# Substitutions in a minibinder against a Thermodesulfobacteriota acyltransferase

Target acyltransferase (possibly a single domain): MSLVNSLRYKLSLALRALTRARYRFYKVKVGVGVFISTGAYIDTSYPDSITIGDGSFITRDVKLVAHDHSVYRMAGAEHDNGRGKIVIGRNVFIGVGAIILRNVNIGDNSIIGAGSVVVNDVPTNVVVAGNPAKVIKEFIPRTE

Starting binder: MFDRALMLLERAIEKLDEGDAEAFTELYEEFEETYDAIVEAGKEPPADVAIMKIALDLMKEAKDELNS

Structure prediction before any mutation:
């Protein structure tokens, strides 16, 4: 029993390492020590559109959506082709099922509450939650 | 072939969680074939191939444990 559990854990480490390598191949900028759940959706439609800073944690069912085709449908390509960027800072935790939309910058150390829909930039050192996500707490992270 | 290896590893972990020795063994065999093809093609970074080999060996141990 515990041998199988140990083997299962080691397999999960290998999967996470290969997943990071795959996203880097698709030109997602993935920092050191980043965790990406295999159940997360990271939009690889356009290269160089997504950056994930060191130590950040992308949990199950999170969606990083760097484009919005509906904008193109309404406005046409003349002004806005629906493409954008997502920049996730260092040491960010993104809770289960959160959705991060295009042109959002998430500041270092911040926490995105589960199920939140993030449509605007998130400052550093905050917790946001809701749809649309709003700051619900500010904190001072541990310093070295 | 890289994407297939990832899919097979993920599915293998799911079957290990379920305790499904038969499905796990089949996925191990498919992963081994995929790994061999990746090595023969020689197009993947050595570090990634090494991680795939570690995964292959771990799957073999888990297969043997499930079937013992």
């Amino acid at each position: 029993m515990s041998l199988v559990n140990s083997l299962r854990y080691k397999l999960s480490l290998a999967l996470r390492a290969l997943t990071r390598a795959r996203y880097r191949f698709y030109k997602v900028k993935v920092g050191v020590g980043v965790f990406i759940s295999t159940g997360a959706y990271i939009d690889t439609s356009y290269p160089d559109s997504i950056t994930i800073g060191d130590g950040s944690f992308i949990t199950r069912d999170v969606k990083l959506v760097a484009h919005d085709h509906s904008v193109y449908r309404m406005a046409g390509a003349e002004h806005d082709n629906g493409r954008g960027k997502i920049v996730i800072g260092r040491n960010v935790f993104i809770g289960v099922g959160a959705i991060i939309l295009r042109n959002v910058n998430i500041g270092d150390n911040s926490i995105i509450g589960a199920g939140s829909v993030v449509v605007n930039d998130v400052p550093t050192n905050v917790v946001v939650a809701g749809n649309p996500a709003k700051v619900i707490k500010e904190f001072i992270p541990r310093t070295e | 072939m890289f994407d297939r290896a990832l899919m097979l590893l993920e599915r293998a972990i799911e079957k290990l969680d379920e305790g499904d020795a038969e499905a796990f063994t089949e996925l191990y065999e498919e992963f081994e074939e995929t790994y061999d093809a990746i090595v023969e093609a020689g197009k993947e970074p050595p570090a990634d191939v090494a991680i795939m080999k570690i995964a292959l060996d771990l799957m073999k141990e888990a297969k043997d444990e499930l079937n013992s």

All structures and outcomes here are predicted by computation, and none has been measured in an experiment.

1. The first variant introduces L6R, E10A and E61D into the starting binder, the initial parent. In helix 1, L6 packs against target L18, T19 and R22, while E10 touches target L15 and hydrogen-bonds to T38. E61, in helix 3, rests on target L7. The variant underperforms severely in silico and has no reliable pose. A charge beside nonpolar surface and a lost hydrogen bond are both plausible causes.

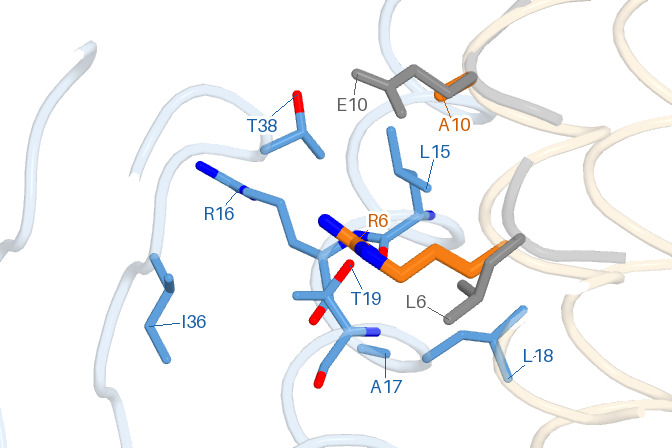
L6R and E10A are overlaid on the parent's pose near target L15, L18, T19 and T38, with old side chains gray, new ones orange and target residues blue. Here and below, any dashes link polar atoms that lie close in one sampled model; the text goes by what most predictions agree on, which may be fewer bonds.

2. A37K changes a helix 2 residue with no persistent target contact, and D48I replaces a helix 3 aspartate that grazes target L18 and A21. This variant outperforms the parent in silico, and both substitutions are carried forward. K37 stays off the interface, I48 packs against target A21, and binder E10 adds a hydrogen bond to target S37. Exchanging a carboxylate for a hydrophobic group beside nonpolar residues is the likelier benefit, though it is not isolated.

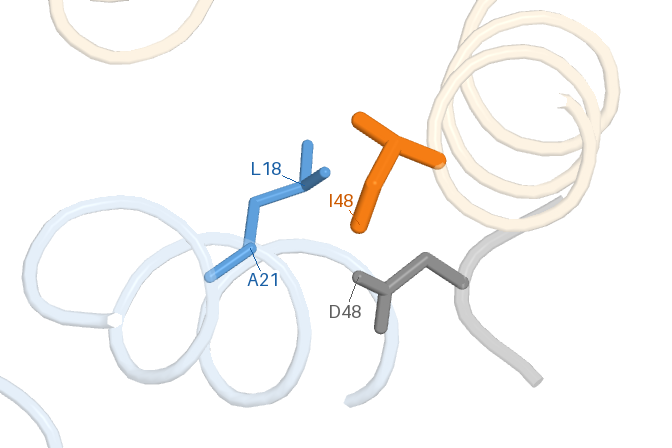
D48I is shown with target L18 and A21.

3. E10Q, L58F and E61W are applied together. E10 hydrogen-bonds to target S37 and T38, including the T38 backbone, L58 lies against target K10 and L11, and E61 touches target L7. In silico, the variant falls far below the parent. Q10 bonds to T38 but not S37, F58 keeps the leucine's partners, and W61 additionally reaches target L3. The reduced hydrogen bonding may be responsible, although the bulky rings could contribute.

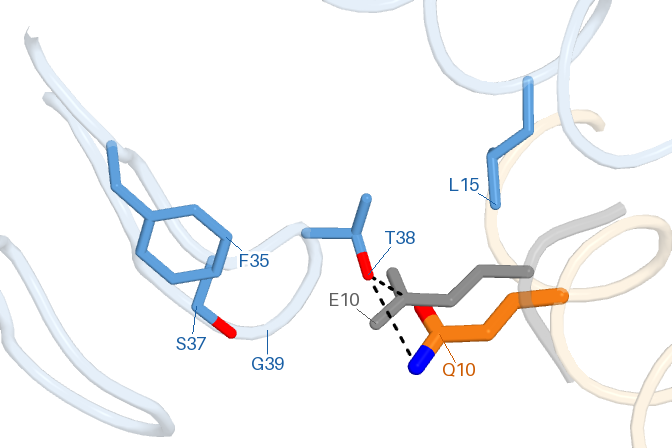
E10Q is shown with target L15, F35, S37, T38 and G39.

4. I51K and A62G both alter helix 3, where I51 covers target A14, A17 and L18 and A62 sits against target L7. The result is marked underperformance in silico, with no dependable placement on the target. Glycine removes a packing methyl group and tends to destabilize helices, while lysine brings charge to a nonpolar patch. Either could explain the loss.

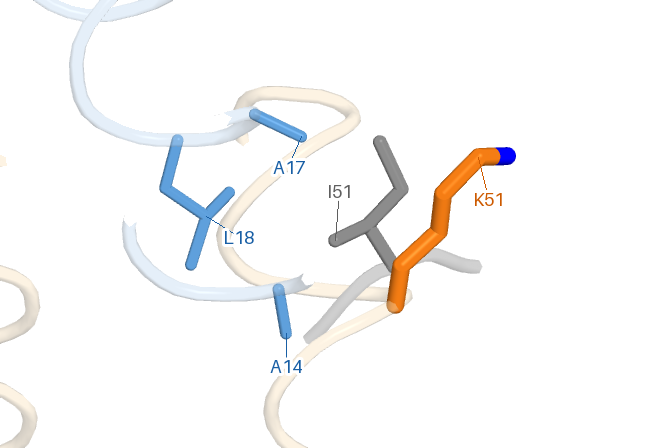
I51K is overlaid on the parent's pose beside target A14, A17 and L18.

5. The next variant combines F2I, M59A and A62E. F2 contacts target L18, A21 and R22, M59 contacts target L11, and A62 contacts target L7. It underperforms heavily in silico, and the model cannot position it with confidence. Shrinking the side chains at 2 and 59 probably reduces hydrophobic coverage, and a glutamate at 62 may fit poorly against the target leucine.

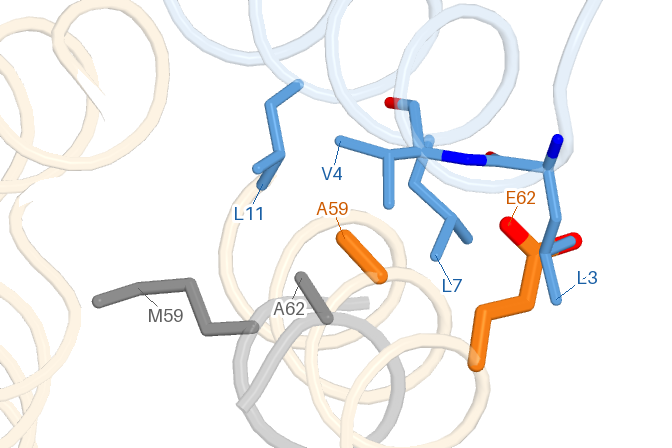
A62E and M59A are overlaid on the parent's pose near target L3, V4, L7 and L11.

6. E10Q is paired with I51V and M59I. E10 bonds to the target's S37–T38 loop, I51 packs against target A14, A17 and L18, and M59 meets target L11. The parent outperforms this variant in silico. Q10 keeps only the hydrogen bond to the T38 backbone, V51 loses A17, and I59 still meets L11. Both glutamine variants lose the S37 bond, suggesting that this loop prefers a carboxylate, which can accept hydrogen bonds at both oxygens.

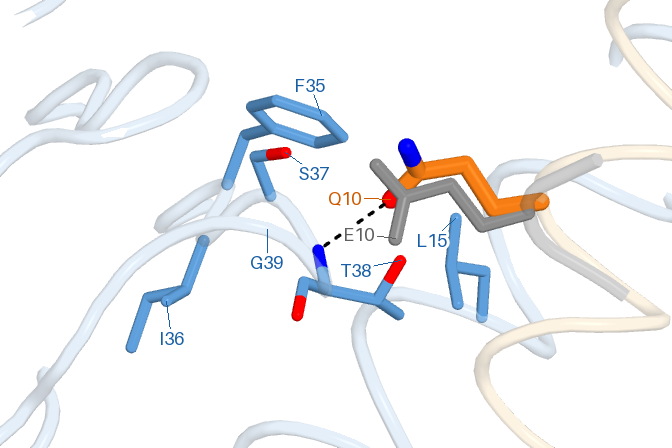
E10Q is shown with target L15 and the segment from F35 to G39.

7. L16M and D17E fall in helix 1, where L16 touches target V4 and R8 and D17 forms a salt bridge with that arginine. The variant performs about as well as the parent in silico and is not retained. M16 extends to target L7 and L11, whereas E17 packs against R8 without the salt bridge. The changes may offset each other, or neither may matter much.

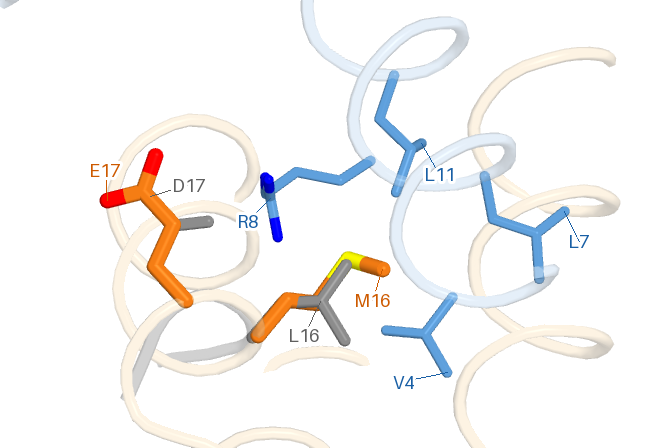
L16M and D17E are shown with target V4, L7, R8 and L11.

8. D17A replaces the salt-bridge partner of target R8, and I51E replaces the isoleucine over target A14, A17 and L18. In silico performance is essentially unchanged, so the parent stands. Binder A17 still touches R8, E51 retains only L18, and binder I48 now packs against L18 too. The salt bridge appears dispensable. Position 51 can also accept a charge, which shifts suspicion in variant 4 toward A62G without clearing lysine.

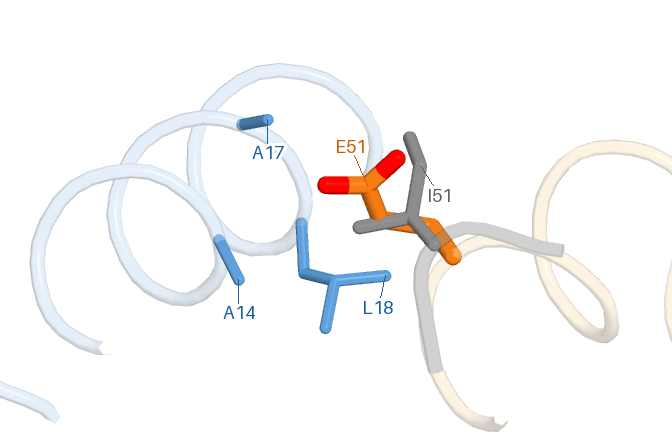
I51E is shown with target A14, A17 and L18.

9. D17A is combined with M52F and E61M. The original residues contact target R8, L18 and L7, respectively. The combination outperforms the parent in silico and becomes the new parent. Each replacement keeps the same partner, so contacts alone do not explain the gain. A phenyl ring against L18 and an uncharged chain against L7 plausibly suit these leucines better, but no substitution can be credited individually.

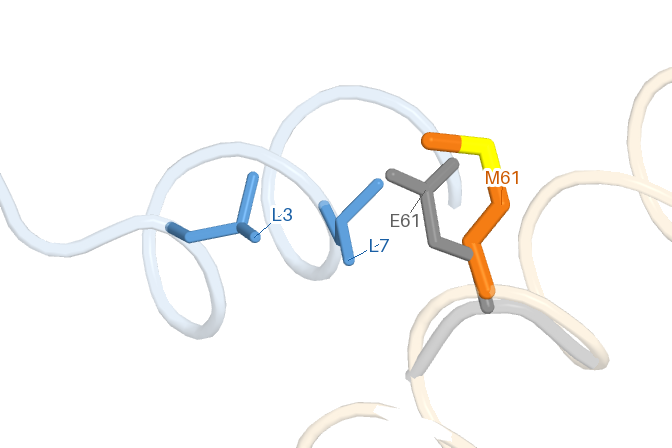
E61M is shown with target L3 and L7.

10. L9E changes a helix 1 leucine packed against target L11 and L15, and E65W changes a helix 3 glutamate lying on target L3 and V4. Underperformance in silico is severe, and no credible pose emerges. Burying a carboxylate between leucines would be costly, making L9E a likely cause, though the large tryptophan may also interfere.

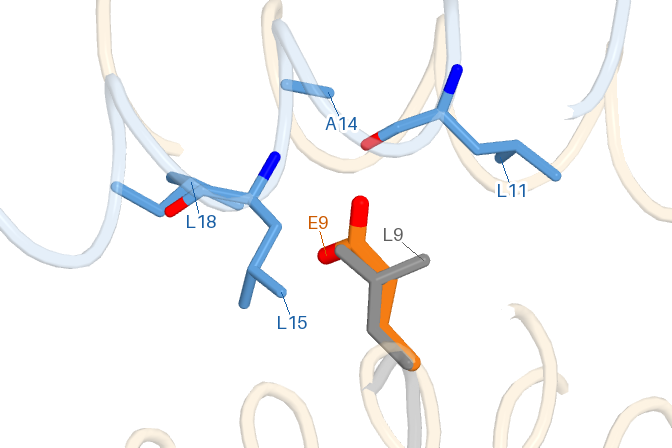
L9E is overlaid on the parent's pose among target L11, A14, L15 and L18.

11. I51M and M61L exchange hydrophobic residues in helix 3. I51 now touches target A14 and L18, and M61 touches target L7. The variant is level with the parent in silico and is set aside. M51 trades A14 for target A17 while keeping L18, and L61 stays on L7. Both sites seem to tolerate different nonpolar shapes of similar size.

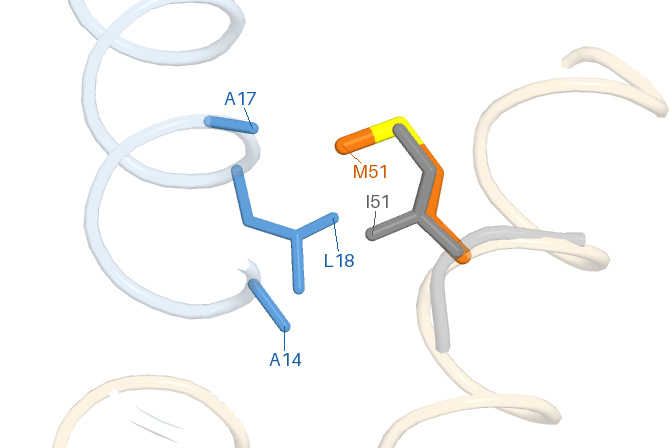
I51M is shown with target A14, A17 and L18.

12. L16M is tested with L58Q. L16 packs against target V4 and R8, and L58 against target K10 and L11. No clear difference appears in silico, and the parent is kept. M16 again adds target L7 and L11, while Q58 keeps the leucine's partners and gains L7. Wider contact brings no evident benefit. Position 58 may tolerate a polar group because it lies partly against a lysine.

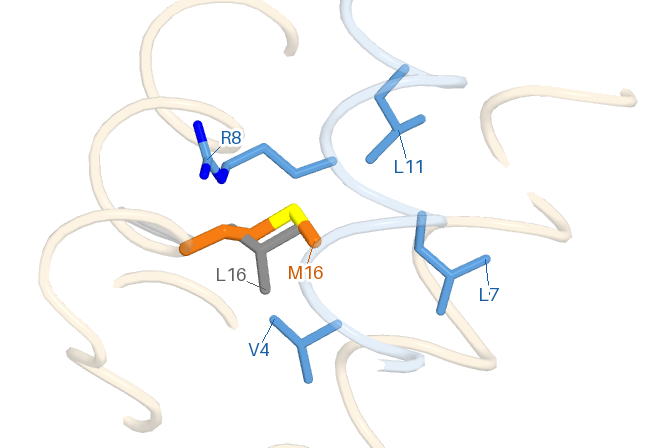
L16M is shown with target V4, L7, R8 and L11.

13. L6I and L9Y alter helix 1, where L6 now contacts only target L18 and L9 contacts target L11 and L15. This pair underperforms the parent by a wide margin in silico, leaving the pose uncertain. Tyrosine may be too large or polar for the space at position 9, although the β-branched isoleucine could also disturb the helix.

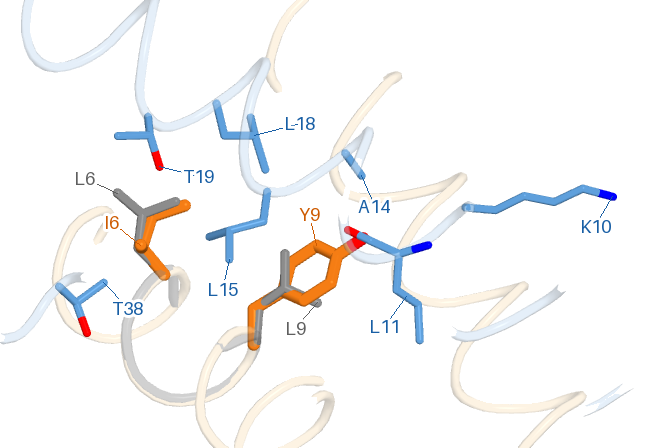
L9Y and L6I are overlaid on the parent's pose near target L11, A14, L15 and L18.

14. L6A shortens the leucine touching target L18, and P45S changes a binder loop residue with no lasting target contact. In silico the variant outperforms the parent, which it replaces. A6 only brushes target L15 and T38, S45 stays off the interface, and binder E14 gains a salt bridge with target R60. A smaller residue at 6 may let helix 1 settle more favorably, but an effect of the altered loop cannot be excluded.

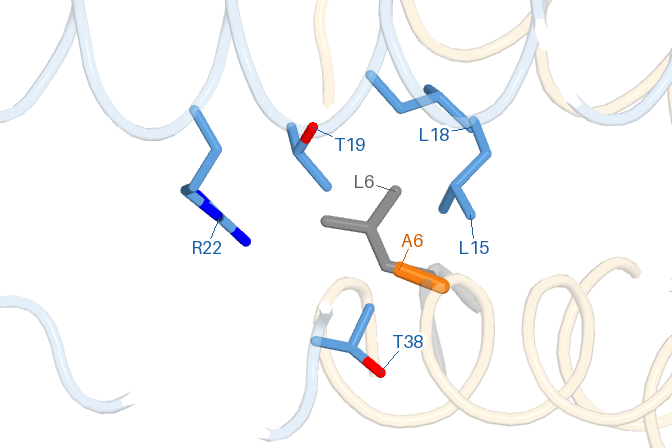
L6A is shown with target L15, L18, T19, R22 and T38.

15. L9K replaces the leucine against target L11 and L15, and A55P replaces a helix 3 alanine that lightly touches target L11 and A14. The variant underperforms greatly in silico and yields no trustworthy pose. Lysine would put charge into a hydrophobic contact, and proline would interrupt the helix's backbone hydrogen bonds. Either might suffice.

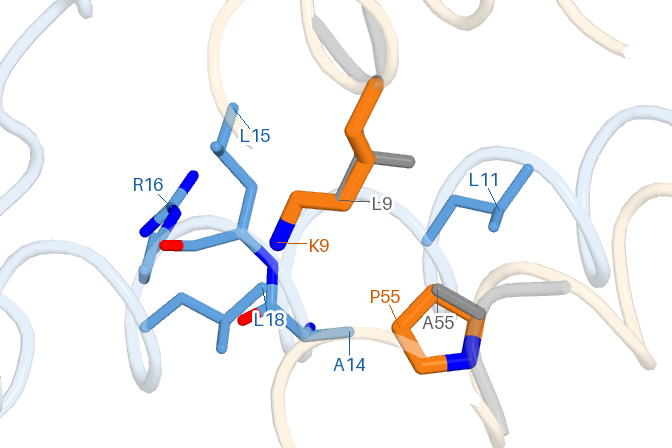
L9K and A55P are overlaid on the parent's pose near target L11, A14, L15 and L18.

16. E10R, E14L and A62V are introduced together. E10 hydrogen-bonds to target S37 and T38, E14 pairs with target R60, and A62 packs against target L7. The parent far outperforms this variant in silico, and the variant's placement is unresolved. Arginine cannot replace glutamate as a hydrogen-bond acceptor, leucine cannot form the salt bridge, and valine may crowd L7. Their separate effects are unknown.

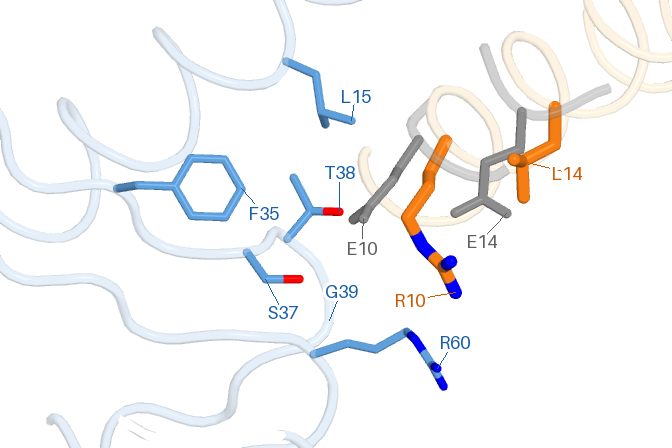
E10R and E14L are shown with target L15, F35, S37, T38, G39 and R60.

The best design is variant 14, which carries L6A, D17A, A37K, P45S, D48I, M52F and E61M. It far outperforms the starting binder in silico, and its interface is predicted with confidence.

Final binder: MFDRAAMLLERAIEKLAEGDAEAFTELYEEFEETYDKIVEAGKESPAIVAIFKIALDLMKMAKDELNS

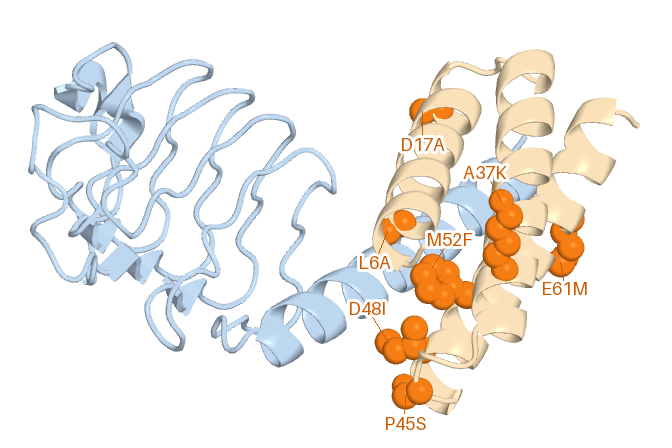
The final complex is shown with the target pale blue, the binder pale orange and side chains that differ from the start as orange spheres.

The predictions favor a binder that covers the target's helical stripe of L7, L11, L15 and L18 with nonpolar side chains. Binder L9 and I13 meet L11 and L15, L58 and M59 meet L11, and F2, I48, I51 and F52 surround L18. Against target L7, methionine or leucine suits position 61 and alanine suits 62. Binder position 6 does well with alanine.

The favored polar contacts are acidic. Binder E10 hydrogen-bonds to target S37 and T38, E14 pairs with target R60, and D3 and E44 pair with target R22. A salt bridge to target R8 appears unnecessary, and binder positions 16, 17, 51 and 58 accept some variation.

The predictions argue against charged or bulky residues at binder position 9, loss of the glutamate at 10, replacement of M59 or A62, and glycine or proline within helix 3. Every variant with such a change underperforms in silico, although each also carries other substitutions, so these preferences remain inferences.